User: What is the target, and where does the binder sit on it?

The target sequence: MLVNNETCVSTKPYFEIPDKHVAEFLEFCDKFIAKTANEPKCMHYIFSFDGNKGHCQECYEDAEGVLAHLQNIDELNRQAMHLATIFRYEVHGPKSELDKLRGPLAFLNPIYYETRCGFRKVLEPTS

The starting minibinder, 89 residues long: MSPPRRRARERIERLARVLERFPVDDRAYLNLIVRGEFSFIGIDLGIDIDPRIEGNELKVTITGDYDPEDEVMREVLALLDYIRELVRQ

Backbone model:
Amino acid sequence: MLVNNETCVSTKPYFEIPDKHVAEFLEFCDKFIAKTANEPKCMHYIFSFDGNKGHCQECYEDAEGVLAHLQNIDELNRQAMHLATIFRYEVHGPKSELDKLRGPLAFLNPIYYETRCGFRKVLEPTS
Amino acid sequence: MSPPRRRARERIERLARVLERFPVDDRAYLNLIVRGEFSFIGIDLGIDIDPRIEGNELKVTITGDYDPEDEVMREVLALLDYIRELVRQ
Repeated sequence: MLVNNETCVSTKPYFEIPDKHVAEFLEFCDKFIAKTANEPKCMHYIFSFDGNKGHCQECYEDAEGVLAHLQNIDELNRQAMHLATIFRYEVHGPKSELDKLRGPLAFLNPIYYETRCGFRKVLEPTS
Repeated sequence: MSPPRRRARERIERLARVLERFPVDDRAYLNLIVRGEFSFIGIDLGIDIDPRIEGNELKVTITGDYDPEDEVMREVLALLDYIRELVRQ
């Protein structure tokens, strides 16, 4: 199904992890996943790495899902912030959702990409 | 001025501009913004700055060694005082 009116909001942190912190950072990834898994508006949350550079693929139903996530992981984030540097942070979504985030997310200095077109499939579970 | 101290000052200035435009009655989002900015400022200054908005109060814990007469630290403390007055309204 082609969806041109997607309201999903994707946040895309890109981070570099000093070699001495990699093992500890990976332990925090497990904690972030566990904390995020119960968020009703989080659609996916995936850490990926190229050596000591990482990325978290995040998607939320709307801007409120993003803000709820940041509040939910606030204490974990404070504990982990010294382990890595975010060198790029992107936020993708419809204009109306992005406009809700410009103030609250300013501290991350995001680069905003307004959704123009595309689709997402929801696959039926087997068995 | 060193690059980390310049970055911290830039965040102070950006936060001040955000605070001028942000509705103060939205305490949860204000708390998120304030805590986020000061976490990064703290990292750049080598200290931990932990502000928390609880009702009409701003509670601040600063951990680590700093000179309260330092130019950037004075700006940090002044901005915290400004936020404290904003949340009391």

Model: The target is a bacterial ABM domain-containing protein. The site is mostly helical, formed by the target's stretches from Leu67 to His82 and from Gly103 to Asn109. The binder meets it mainly with its second helix and first strand. All structures and outcomes here come from computational prediction, with no assay behind them.

User: The starting design is the running best for now. In its first strand, Asp50 rests against the target's Arg78 and forms a salt bridge with it. Is binding lower or higher after D50P?

Model: Much lower, by prediction. The candidate has no reliable pose from which to read contacts. Besides removing the charge, proline restricts the backbone and lacks an amide hydrogen, so it probably distorts the strand.

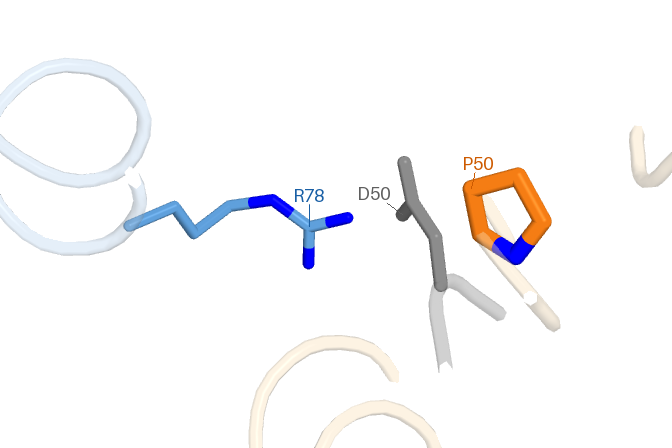
D50P beside the target's Arg78, with the old side chain gray, the new one orange and target residues blue. Here and below, any dashes link polar atoms that lie close in one sampled model; a bond that most other predictions lack is treated as absent in the text.

User: Consider G36Q, in the binder's second helix, where Gly36 just grazes the target's Phe107. Does it raise, lower or preserve binding?

Model: It lowers predicted binding sharply, and the binder cannot be placed with confidence. Glycine likely lets this helix lie close to the target, leaving too little room for glutamine.

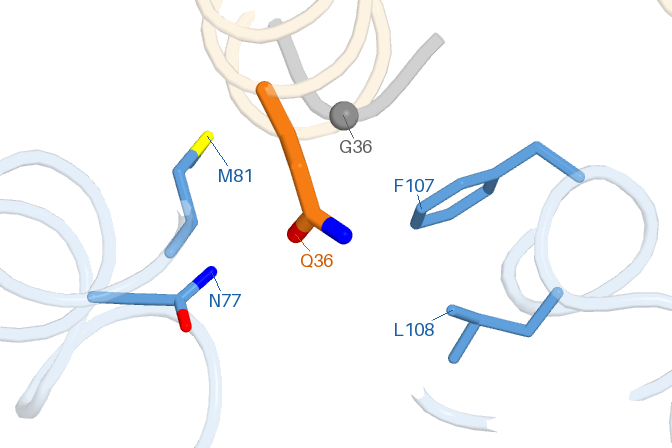
G36Q with the target's Asn77, Met81, Phe107 and Leu108.

User: Arg11, in the binder's first helix, hydrogen-bonds to the backbone of the target's Phe107. Compared with the running best, does R11F improve binding?

Model: No, predicted binding declines, and the pose is uncertain. A phenylalanine side chain cannot donate a hydrogen bond, so the loss of that polar link is a plausible cause.

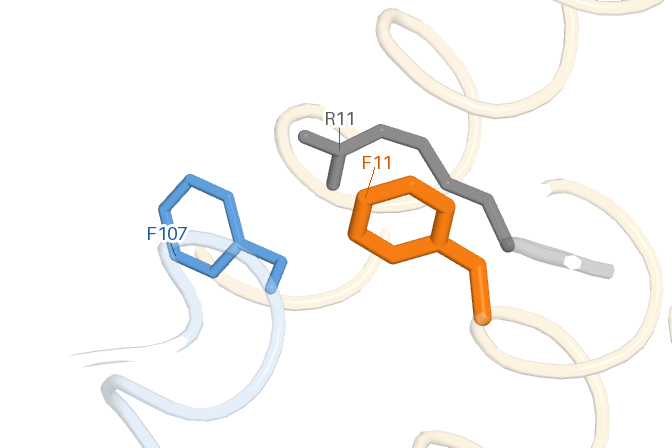
R11F near the target's Phe107.

User: The binder's Glu37, in the second helix, lies against that same Phe107. Is binding lower or higher after E37Q?

Model: Lower, as modelled, with no dependable pose. Glutamine keeps nearly the same shape, which suggests that the charge matters. Yet Glu37 has no salt bridge to the target, so its contacts do not explain the drop.

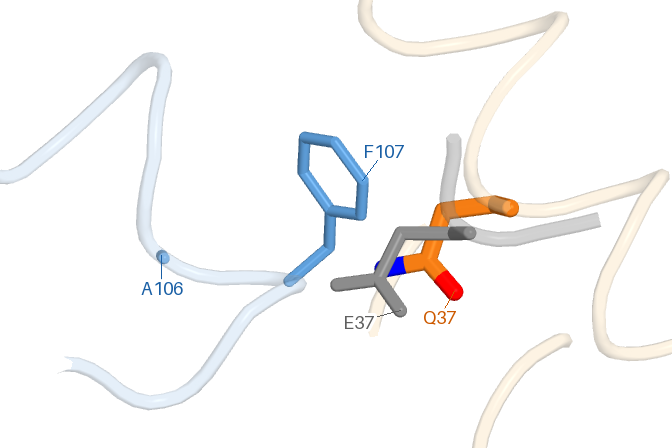
E37Q with the target's Ala106 and Phe107.

User: Consider R35E. Arg35, in the binder's second helix, forms salt bridges with the target's Asp74 and Glu75, but also sits near the target's positive Arg78. What happens to binding?

Model: It is predicted to fall steeply, and no trustworthy pose emerges. Reversing the charge would turn attraction to the acidic pair into repulsion, probably outweighing any benefit near Arg78.

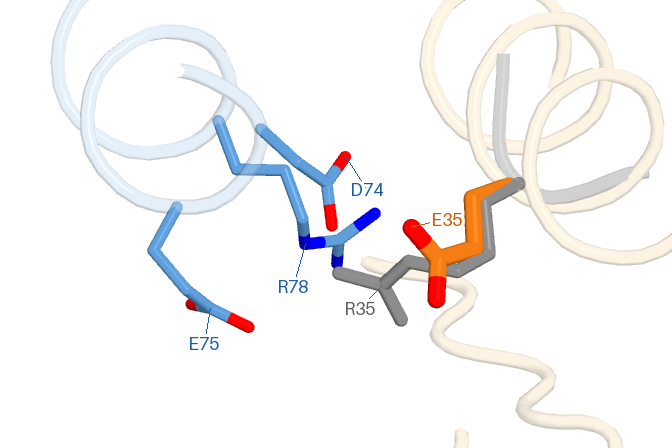
R35E laid onto the running best's pose, with the target's Asp74, Glu75 and Arg78.

User: Arg52, in the binder's first strand, forms a salt bridge with the target's Glu75 and is also near its Arg78. Does R52H improve on the running best?

Model: No, predicted binding is on a par, so Arg52 stays. Histidine makes no lasting contact with the target. The salt bridge may be worth little, or its loss may be offset by less repulsion from Arg78.

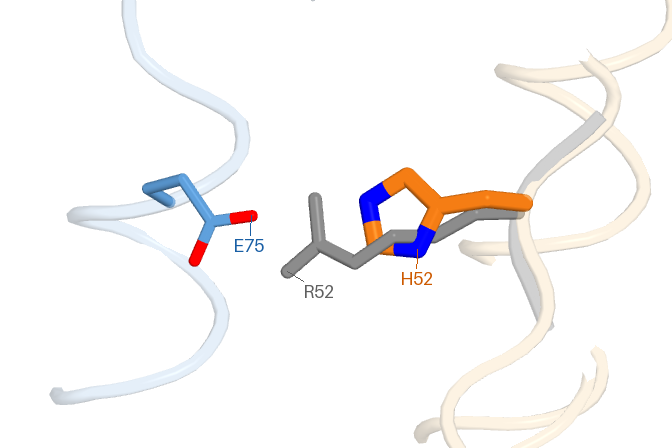
R52H near the target's Glu75.

User: Phe22 sits in a binder loop without consistent target contact. Is binding lower or higher after F22H?

Model: Lower in the prediction, which leaves the binder's placement in doubt. No lost contact accounts for this. Perhaps the more hydrophobic phenylalanine helps hold the loop in shape.

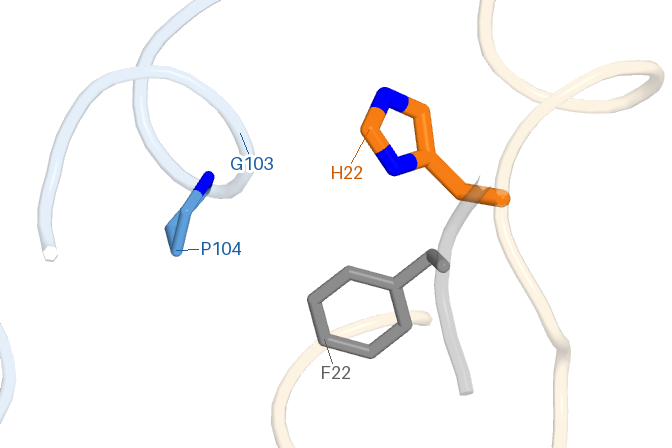
F22H with the target's Gly103 and Pro104.

User: Consider R52Y, again replacing the binder arginine that pairs with the target's Glu75. Does it raise, lower or preserve binding?

Model: It greatly lowers computed binding, with no reliable pose. Histidine gives up the same salt bridge without evident cost, so the likelier trouble is tyrosine itself, whose larger ring may fit poorly here.

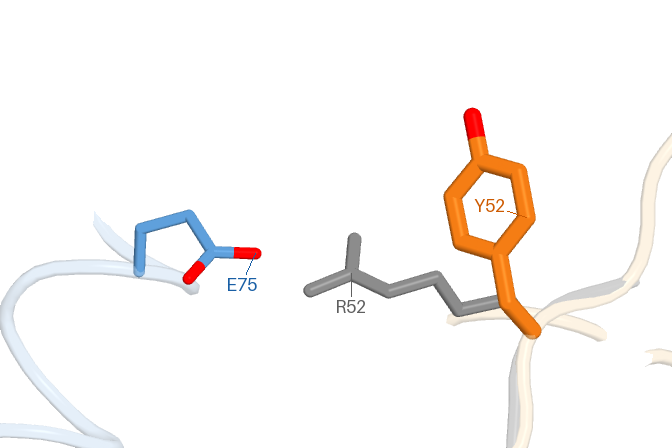
R52Y laid onto the running best's pose, with the target's Glu75.

User: Tyr29, early in the binder's second helix, leans on the target's Leu67. Does the Y29N candidate bind better than the running best?

Model: Yes, predicted binding improves, and this becomes the running best. Asn29 touches the target's Pro104, and the binder's Arg52 is no longer close to the target's Arg78. A smaller residue may let the binder settle more comfortably, easing that repulsion.

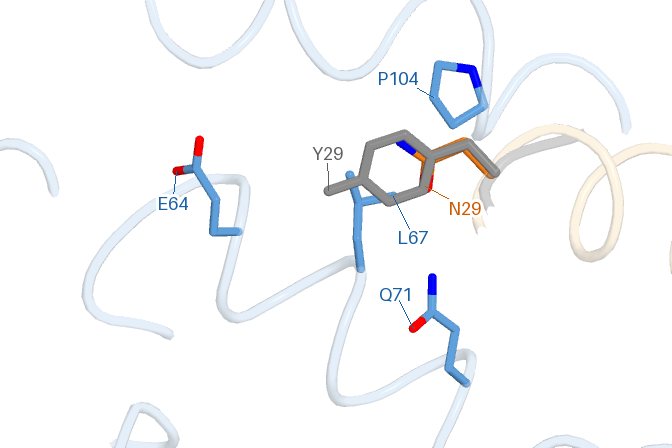
Y29N among the target's Glu64, Leu67, Gln71 and Pro104.

User: Next door, the binder's Ala28 only brushes the target's Gln71. With Asn29 in place, is binding lower or higher after A28L?

Model: Far lower, by prediction, and the candidate finds no convincing pose. A light contact need not mean spare room: leucine may crowd the target or disturb the binder's own packing.

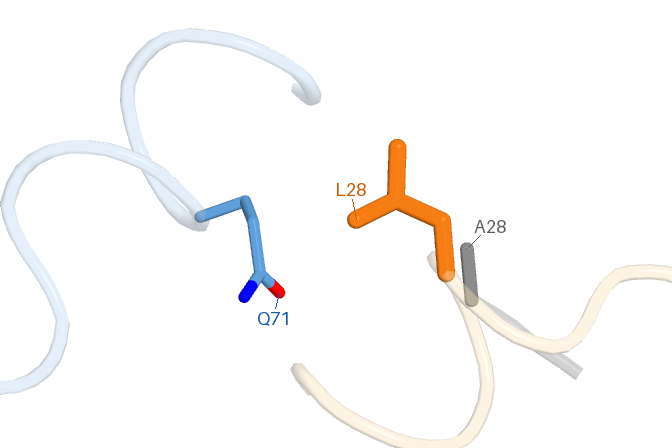
A28L beside the target's Gln71.

User: Consider S39L. Ser39, in the binder's second helix, hydrogen-bonds to the target's Arg78 and touches its Met81. What does the mutation do to binding?

Model: It raises predicted binding and is carried forward with Y29N. Leu39 nestles against both residues, and hydrophobic contact with methionine and arginine's carbon chain plausibly repays the lost hydrogen bond. New hydrogen bonds may also help: one joins the binder's Arg14 to the target's Asn109, and another joins the backbone of the binder's Arg35 to the target's Arg78.

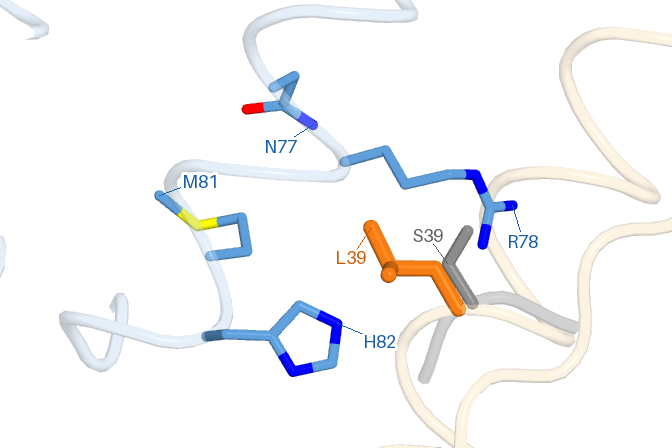
S39L with the target's Asn77, Arg78, Met81 and His82.

User: Ile33, in the same binder helix, now rests on the target's Gly103 and Pro104. Does I33R improve binding over the running best?

Model: No, modelled binding declines severely, and the pose is unreliable. This patch offers no acidic partner, so a long, charged side chain is probably costly to bury there.

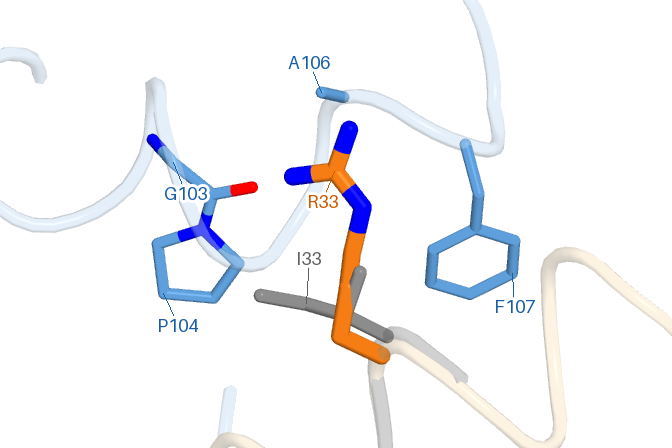
I33R laid onto the running best's pose, with the target's Gly103, Pro104, Ala106 and Phe107.

User: Take that same isoleucine, against the target's Gly103 and Pro104. Is binding lower or higher after I33L?

Model: Much higher, by prediction, so Leu33 joins the running best. It contacts the target's Ala106, while the binder's Phe22 now covers the target's Gly103 and Pro104. The binder's Arg14 loses its bond to the target's Asn109, and the binder's Phe40 leaves the target's Leu108. Moving the side chain's branch point seems to keep the patch hydrophobic while making room for the loop's ring.

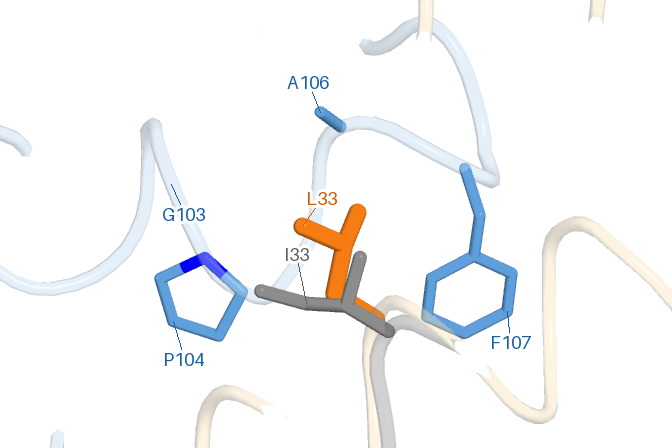
I33L with the target's Gly103, Pro104, Ala106 and Phe107.

User: Consider L32F. The binder's Leu32, also in the second helix, sits against the target's Leu70. Does this raise, lower or preserve binding?

Model: It lowers predicted binding. Phe32 reaches the target's Leu67, Leu70, Gln71 and Pro104, and the binder's Phe40 regains the target's Leu108. However, the binder's Phe22 loses the target's Pro104, and the backbone of the binder's Arg35 no longer bonds to the target's Arg78. The ring may push its neighbors out of place, so touching more residues need not mean a better fit.

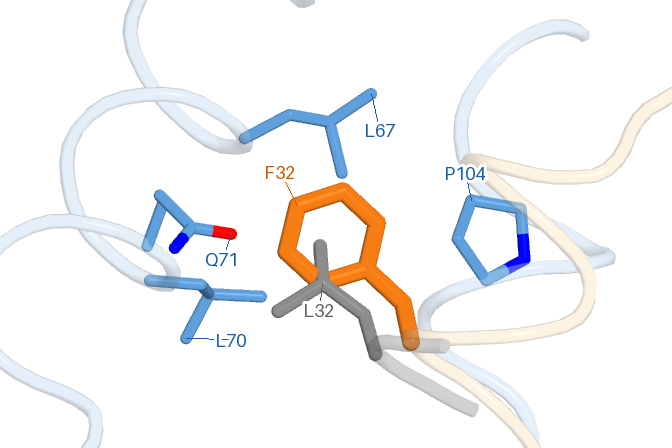
L32F among the target's Leu67, Leu70, Gln71 and Pro104.

User: In the binder's first strand, Ile49 makes a backbone hydrogen bond to the target's Arg78. Does I49T improve on the running best?

Model: No, computed binding declines greatly. Thr49 has no stable target contact, and Arg78 also loses its backbone bond with the binder's Arg35. The binder's Leu33 and Ile43 part from the target's Ala106 and Met81, respectively. Threonine has the same backbone atoms, so these scattered losses suggest that isoleucine's side chain supports the packing that aligns strand and helix.

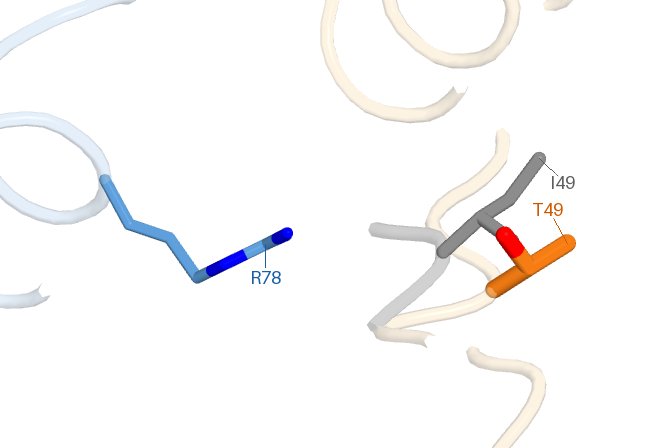
I49T beside the target's Arg78.

User: The binder's Asp50 still lies against the target's Arg78 and pairs with its charge. Is binding lower or higher after D50N?

Model: Neither; it is predicted to be essentially the same, and Asp50 stays. Asn50 keeps the packing without the salt bridge. The charge therefore looks dispensable, perhaps because the binder's Asp48 also pairs with that arginine. This supports a backbone explanation for D50P, though that mutation is made in the starting design.

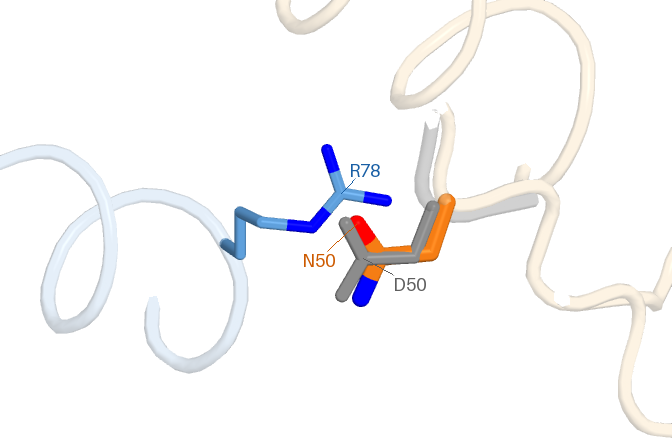
D50N beside the target's Arg78.

User: Consider F40D. Phe40, in the binder's second helix, presses against the target's Met81 and Phe107. Does binding rise, fall or hold?

Model: It falls heavily in the prediction. The binder adopts a different pose, where Asp40 only skims the target's His82. A short, charged side chain is probably a poor substitute for a ring spanning those hydrophobic residues.

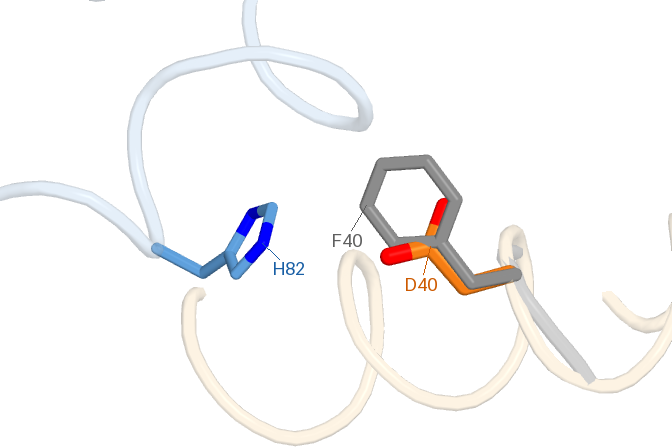
F40D with the old binder laid onto the new pose, showing the target's His82.

User: Which candidate is best overall?

Model: The one combining Y29N, I33L and S39L. Its predicted binding is far better than the starting design's, and its interface is modelled with confidence.

Its sequence: MSPPRRRARERIERLARVLERFPVDDRANLNLLVRGEFLFIGIDLGIDIDPRIEGNELKVTITGDYDPEDEVMREVLALLDYIRELVRQ

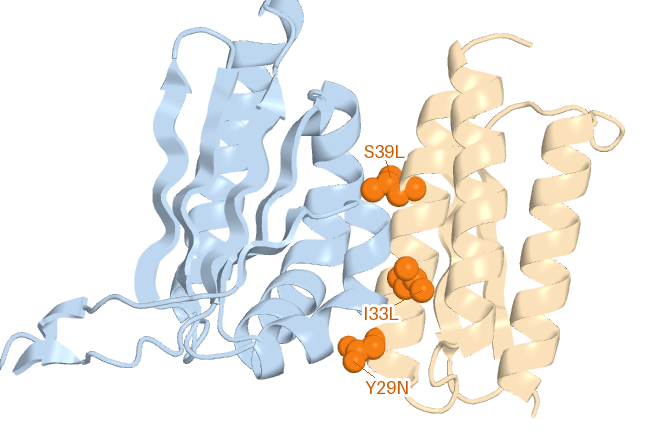
The whole final complex, with the target pale blue, the binder pale orange and side chains that differ from the start as orange spheres.

User: What does this target want from a binder?

Model: The predictions favor a closely fitted, largely hydrophobic face on the second helix. The binder's Leu39, Phe40 and Ile43 gather around the target's Met81, with the ring also reaching the target's Phe107. The binder's Leu32 and Leu33 meet the target's Leu70 and Ala106, while its Phe22 and Asn29 lie against the target's Pro104. Shape matters: among binder positions, leucine is preferred to isoleucine at 33 and to phenylalanine at 32, and asparagine to tyrosine at 29.

Around that face, they favor a positive Arg35 on the binder opposite the target's Asp74 and Glu75, and the binder's Arg11 and Glu37 beside the target's Phe107. The binder's Asp48, Ile49 and Asp50 engage the target's Arg78, although asparagine serves about as well at 50, as does histidine in place of the binder's Arg52.

On the binder, they argue against bulk at 28 and 36, charge in place of the hydrophobic residues at 33 and 40, and an acid at 35. They also disfavor histidine at loop position 22 and, in the strand, threonine at 49, proline at 50 and tyrosine at 52.